Side-chain substitutions in a minibinder against a RidA family protein

Target, a RidA family protein from Pseudomonadota: MRVGNTVYLAAQTPVVPETNEVAEGGFEGQLHQTFRNLRAMAQACDCTLANVVQVTVYITDISKFGTMNSIMAEYFPQPYPARTTVGAASLARGTMVAIDAILALPD

Starting binder, 68 residues: SLREILMQGFMVDFVFWKNEDGEDIVTIYVFDPNGKEAYRTFYVSDFGDDMAAELEAYAEELAEELEQ

A model of the two together, with the target as the first chain:
């Protein structure tokens, strides 16, 4: 039995890599940027977001949860990763969301 | 099982947060492939030693409710 090479990605933030600034557009804009950053990290591992088996989402405003599914579906194919969401009192730089991920790499 | 639910195209989320009184709660959300949702909320203190297994069992129950 092989799970593949398991890769733990450090939490990605809604920071635009080129400018080192937090993405505009509130929670939705920040969530989009965070998924783009996760996608870039997966690509650096010669993977795609299809290889993600679990995400942990940290959010500061739980009332924003309702748009997560539709935005996530823009980045992840089915089957979707398992998801855990954790309410946090605050996140670095006043951001509203951060996401870490676990990937299963093919051998 | 959770894996079987995900393979069918469901979304599953275990949401940990605090209520207005500062109590630790978890809400289990399950969404079918059409976006129909079911959820159930517990205090974290309601769970025993194998919280992961209990959470997955509740997710399975919610998925079954959506299929009806």
């Amino acid at each position: 039995m092989r799970v593949g090479n398991t890769v733990y990605l450090a939490a990605q933030t809604p920071v635009v890599p080129e400018t080192n600034e937090v993405a505009e557009g509130g929670f939705e804009g920040q969530l989009h940027q965070t998924f783009r950053n996760l996608r870039a990290m997966a690509q650096a591992c010669d993977c795609t977001l299809a290889n993600v088996v679990q995400v942990t989402v940290y959010i500061t405003d739980i009332s924003k949860f309702g748009t997560m599914n539709s935005i996530m579906a823009e980045y992840f194919p089915q089957p979707y990763p398992a998801r855990t969401t954790v309410g946090a009192a605050s996140l670095a730089r006043g951001t509203m969301v951060a996401i870490d991920a676990i990937l299963a790499l093919p051998d | 099982s959770l894996r079987e639910i995900l393979m069918q195209g469901f979304m599953v989320d275990f949401v940990f947060w605090k209520n207005e009184d500062g109590e630790d709660i978890v809400t289990i959300y399950v969404f079918d492939p059409n976006g129909k949702e079911a959820y159930r909320t517990f205090y974290v203190s309601d769970f025993g030693d194998d919280m992961a297994a209990e959470l997955e069992a509740y997710a399975e129950e919610l998925a079954e409710e959506l299929e009806q």

The site centers on a target strand running from A82 to G87. Beside it lie I59 on another strand, a helix bearing I62, F65 and N69, and a loop from Q78 to P81. The binder's first strand, M11 to W17, pairs with the target strand through backbone hydrogen bonds. Its second strand faces the target helix, and its first helix reaches target P79 and A82.

All structures and changes in binding here come from computation, not experiment. Each step modifies the parent sequence, meaning the best design so far, and is compared with it.

Step 1. V15F changes a valine on the binder's first strand that rests against target I62, F65 and T85. Against the target, the variant is predicted to perform better than the parent sequence. F15 keeps those contacts and also reaches target I59, so the ring probably fills a largely hydrophobic patch more completely than valine does. V15F is carried forward.

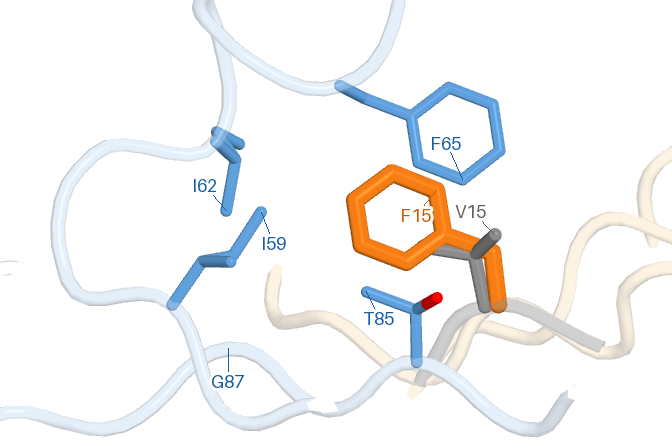
V15F with target I59, I62, F65, T85 and G87, showing the old side chain in gray, the new one in orange and target residues in blue. Here and below, any dashes link polar atoms that lie close in one sampled model; the text follows the consensus of the predictions, so the two can differ.

Step 2. V12A shortens a first-strand residue whose contact is a backbone hydrogen bond with target R83. For this variant, the modelled interface binds about as well as before. A12 makes the same bond, which suggests that the valine side chain contributes little. The parent sequence keeps V12.

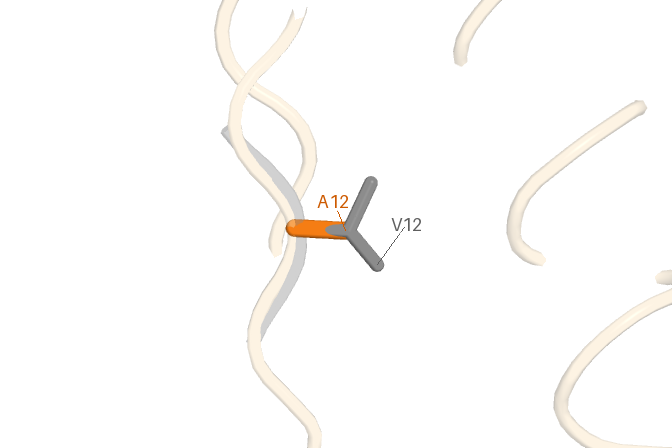
V12A, with no target residue near enough to be drawn.

Step 3. F31W enlarges a ring on the binder's second strand that, in the parent sequence, touches target N69. Predicted affinity after F31W stands above that of the parent. W31 lies against both F65 and N69, although binder F15 loses touch with I59. The broader indole likely covers more of the target helix. The parent sequence now carries V15F and F31W.

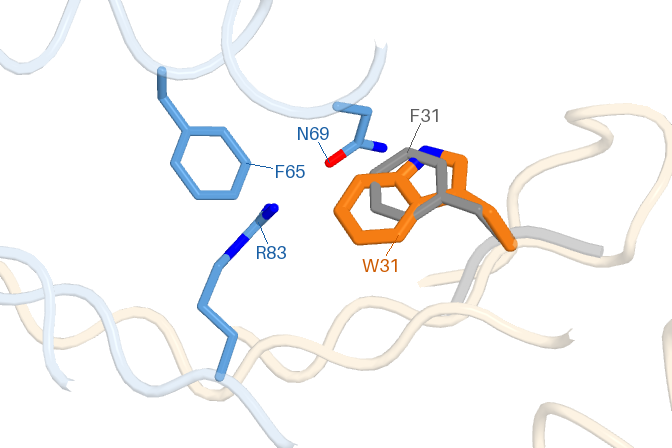
F31W with target F65, N69 and R83.

Step 4. F14N puts a small polar side chain on a first-strand residue whose backbone pairs with target R83 and T85. The variant is predicted to perform on par with the parent sequence. N14 preserves the pairing, so this position seems to work through its main chain. F14 stays.

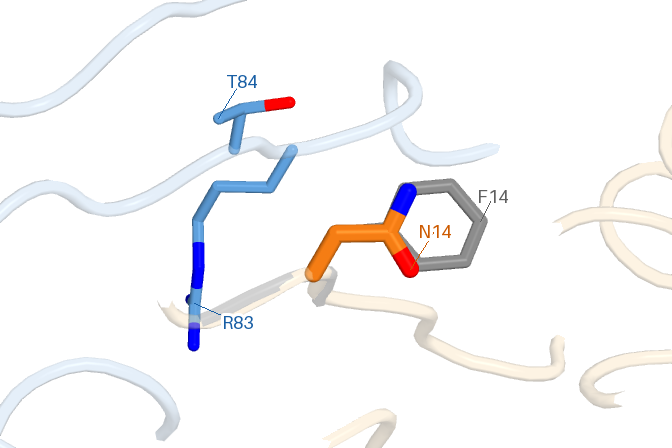
F14N with target R83 and T84.

Step 5. F10L and F16I are made together. Binder F10 sits in a loop and only grazes target Y80, while F16, on the first strand, lies against T84 and forms backbone hydrogen bonds with T85 and G87. The modelled interface binds far worse. L10 still grazes Y80, and I16 keeps the backbone bonds but loses T84. Elsewhere, binder W31 leaves F65, while binder G9, M11 and P33 gain contacts with target Q78, M72 and Y80, respectively. The binder may be settling differently, but this step cannot show which substitution is responsible. Neither is kept.

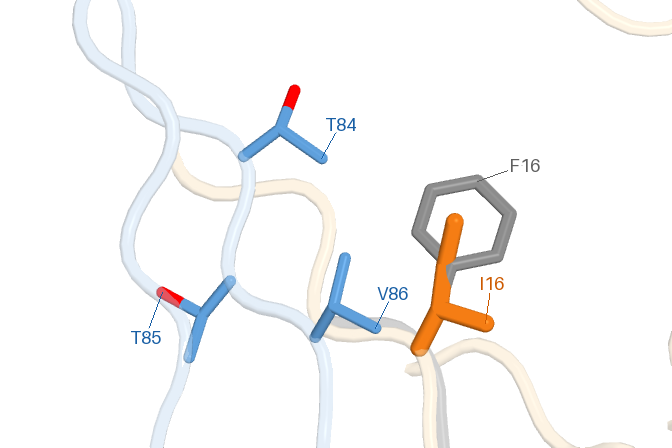
F16I with target T84, T85 and V86.

Step 6. L6V and Y29A shrink a residue of the binder's first helix that contacts target A82 and a second-strand residue that contacts F65. Predicted affinity stands below that of the parent sequence. V6 loses A82 and only skims P79 and Y80; A29 still touches F65, and binder F15 regains I59. Smaller side chains plausibly bury less surface, though the cost cannot be divided between the two. Both are discarded.

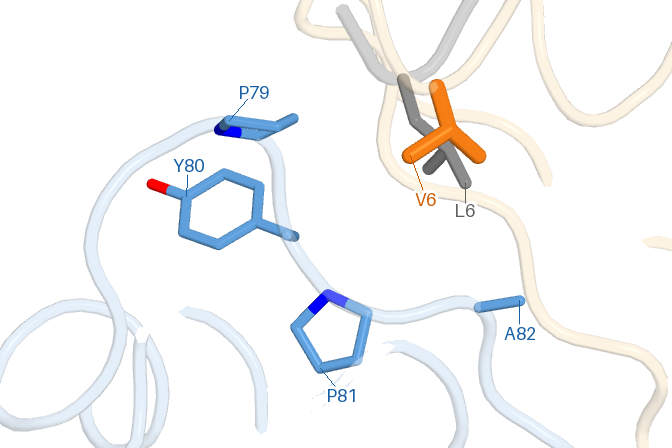
L6V with target P79, Y80, P81 and A82.

Step 7. F10W places a larger aromatic in the binder loop, where phenylalanine makes glancing contact with target Y80. Against the target, the variant is expected to perform about as well as the parent sequence. W10 is just as marginal at Y80, so the extra ring area apparently finds nothing to cover. F10 stays.

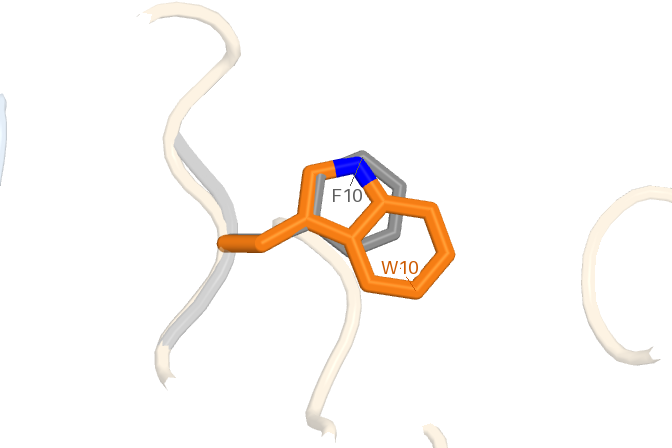
F10W, with no target residue near enough to be drawn.

Step 8. F14Y adds a hydroxyl to the binder residue that pairs with the backbone of target R83 and T85. The modelled interface binds much as before. The pairing persists, and binder F15 touches I59 again. With asparagine and tyrosine both tolerated, side-chain identity seems to matter little at position 14. The parent sequence is unchanged.

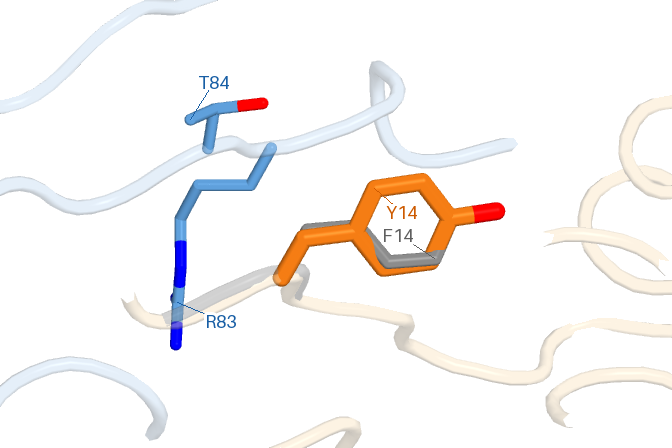
F14Y with target R83 and T84.

Step 9. V12E introduces a negative charge where the binder's backbone bonds to target R83. Predicted affinity stands far below that of the parent sequence. The complex cannot be modelled reliably, so there are no contacts to explain the drop. Since alanine is tolerated, losing valine is an unlikely cause; a carboxylate may be costly to bury beside the paired strands. V12E is discarded.

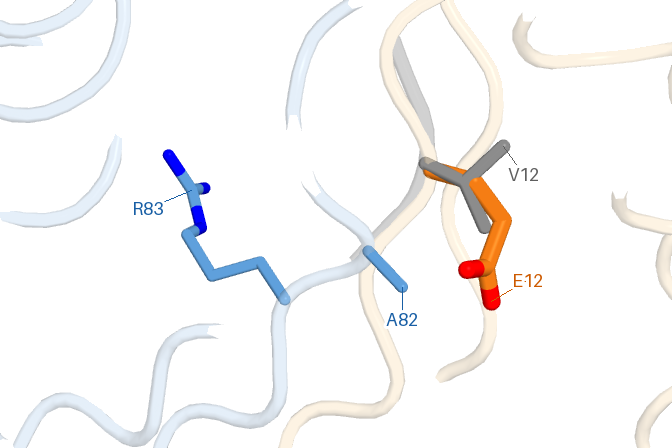
V12E with target A82 and R83.

Step 10. F10V puts a small branched side chain in place of the loop ring that grazes target Y80. The variant is predicted to perform far worse than the parent sequence. V10 grazes Y80 too, so its own contact does not explain the result. As in step 5, however, binder G9 gains a hydrogen bond to Q78, M11 meets M72 and W31 leaves F65; here F15 also regains I59. Both variants with an aliphatic residue at position 10 share this shift, while the tryptophan variant does not, suggesting that an aromatic helps hold the binder's loop in shape. F10 is retained.

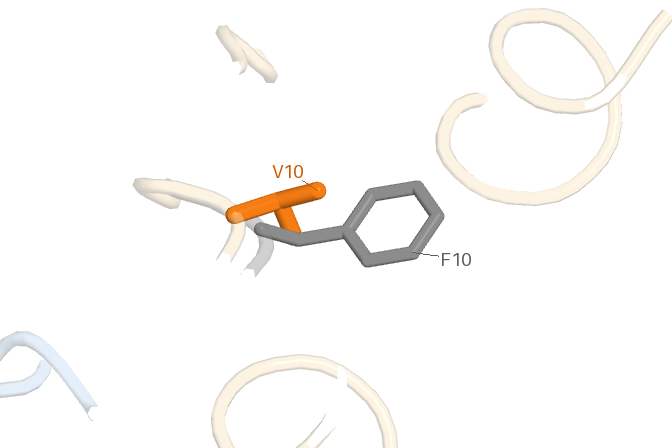
F10V, with no target residue near enough to be drawn.

Step 11. M11L and W31L put leucine on both binder strands. M11 contacts target N69 and Y80, and W31 contacts F65 and N69. The modelled interface binds about the same. L11 adds M72 and R83 to its contacts, L31 keeps N69 but loses F65, and binder Y29 gains a hydrogen bond to N69. Gains and losses may cancel, but neither substitution is tested alone. The parent sequence stands.

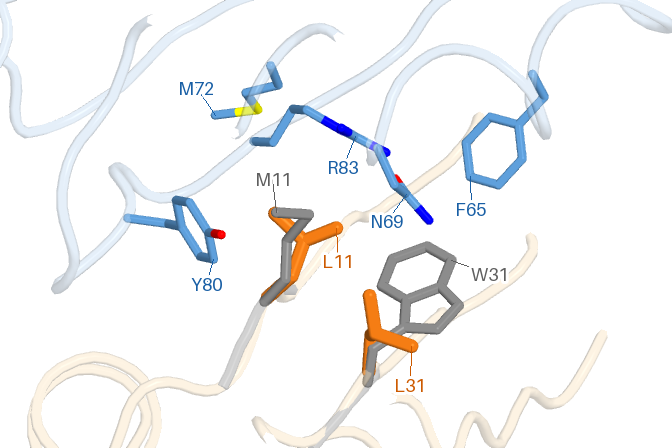
M11L and W31L with target F65, N69, M72, Y80 and R83.

Step 12. F15T replaces the binder ring lying against target I62, F65 and T85 with a small polar side chain. Predicted affinity stands below that of the parent sequence. T15 keeps I62 and T85 but misses F65, and binder D13 loses its hydrogen bond to the T85 backbone. As in step 1, the patch appears to prefer a large hydrophobic group. F15 stays.

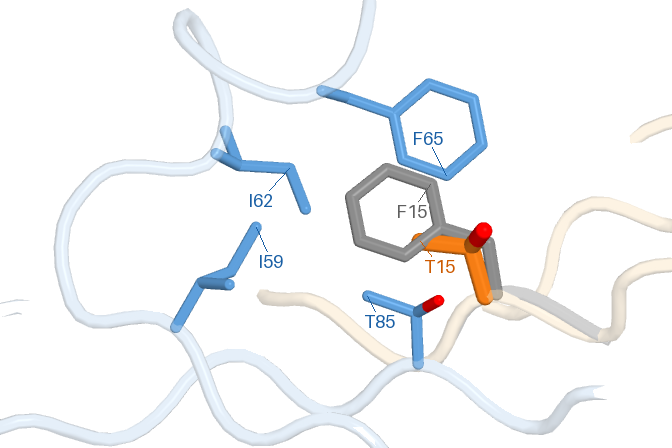
F15T with target I59, I62, F65 and T85.

Step 13. D13Q lengthens and neutralizes a first-strand aspartate. Binder D13 forms a salt bridge with target R83, lies against R83 and F65, and hydrogen bonds to T85, including its backbone. The variant is predicted to perform far worse than the parent sequence, and its placement on the target is too uncertain to read contacts from. Glutamine cannot form the salt bridge and may be too long for the bonds to T85, which would account for the loss. D13 is retained.

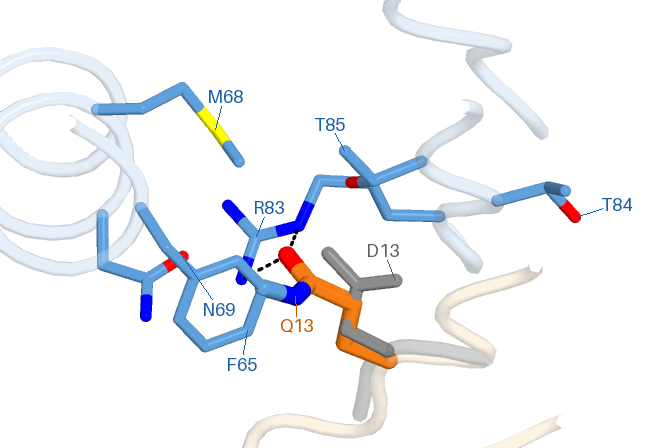
D13Q with target F65, M68, N69, R83, T84 and T85.

Step 14. F15S puts serine in place of the binder ring that contacts target I62, F65 and T85. The modelled interface binds worse. S15 scarcely reaches those residues, and binder D13 again loses its bond to the T85 backbone. New contacts from binder W17 to V86 and G87 evidently do not compensate. Valine, threonine and serine all trail phenylalanine, pointing to a need for hydrophobic bulk. F15S is discarded.

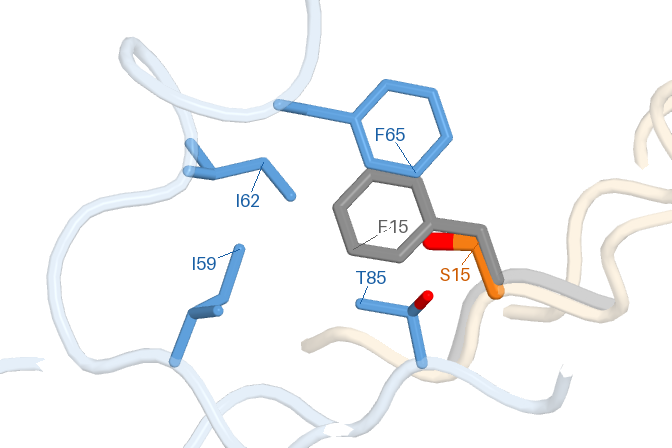
F15S with target I59, I62, F65 and T85.

Step 15. W31D exchanges the binder indole that covers target F65 and N69 for a short acid. Predicted affinity stands far below that of the parent sequence. D31 hydrogen bonds to N69 and binder F15 regains I59, but the packing of position 31 against the helix is gone. Phenylalanine and leucine at least offer a nonpolar surface here, whereas aspartate probably pays to shed water and covers little in return. W31 stays.

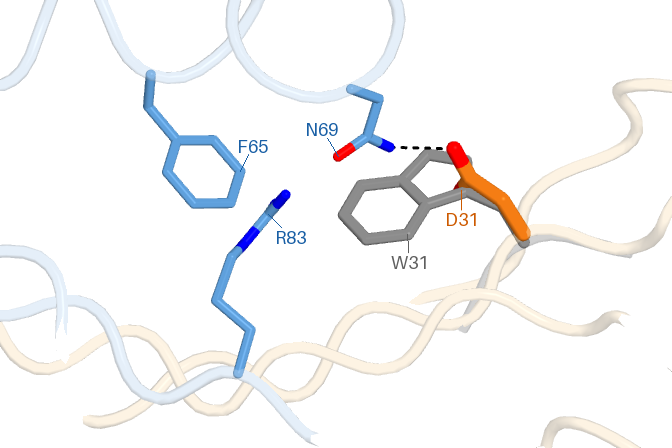
W31D with target F65, N69 and R83.

Step 16. F16H brings a smaller, more polar ring to the binder position that touches target T84 and pairs with the backbone of T85 and G87. The variant is predicted to perform on par with the parent sequence. H16 keeps the pairing and trades T84 for V86, so the T84 contact itself seems dispensable. The parent keeps F16.

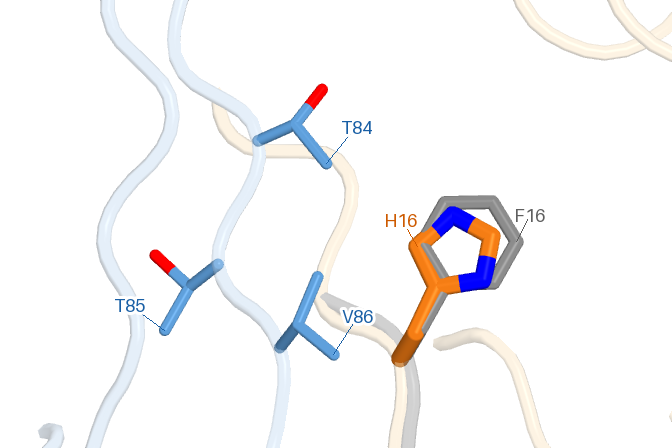
F16H with target T84, T85 and V86.

Step 17. V12Y and W17Y place tyrosines near opposite ends of the binder's first strand. V12 has a backbone bond with target R83, and W17 in the parent sequence only brushes I62. The modelled interface binds better. Y12 lies against A82, though the backbone bond is no longer seen, and Y17 makes fuller contact with I62. Binder D13 also gains T84, and F15 regains I59. Closer packing along the strand is a likely reason, but neither tyrosine can be credited alone. Both are carried forward.

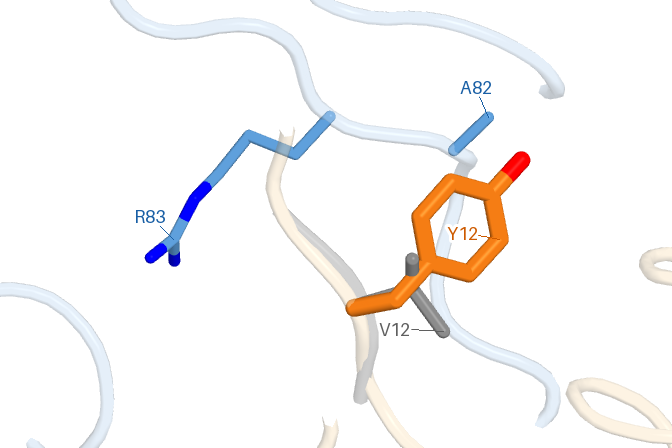
V12Y with target A82 and R83.

The best design overall carries V12Y, V15F, W17Y and F31W. It is predicted to bind far better than the starting binder, and its interface is modelled with confidence.

Final binder: SLREILMQGFMYDFFFYKNEDGEDIVTIYVWDPNGKEAYRTFYVSDFGDDMAAELEAYAEELAEELEQ

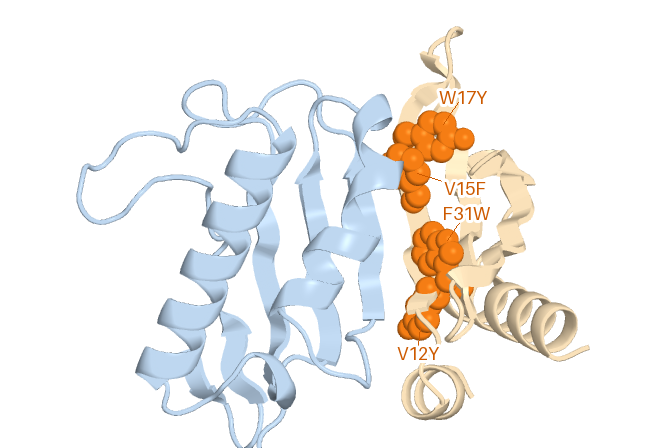
The whole final complex, with the target in pale blue, the binder in pale orange and side chains that differ from the start as orange spheres.

The predictions favor a binder strand whose backbone, at positions 14 and 16, pairs with target R83, T85 and G87. Side chains there have some latitude: asparagine or tyrosine at 14 and histidine at 16 make little difference. The clearest side-chain preferences are aspartate at binder position 13, for target R83 and T85, and a large hydrophobic ring at 15, for I59, I62, F65 and T85. Tryptophan at 31 is favored for covering F65 and N69, and tyrosines at 12 and 17 are favored as a pair, against A82 and I62. Binder position 10 appears to need an aromatic despite hardly meeting the target. The predictions argue against an acid at 12 or 31, glutamine at 13, small polar residues at 15, valine at 10, the F10L and F16I pair, and shrinking L6 and Y29 together.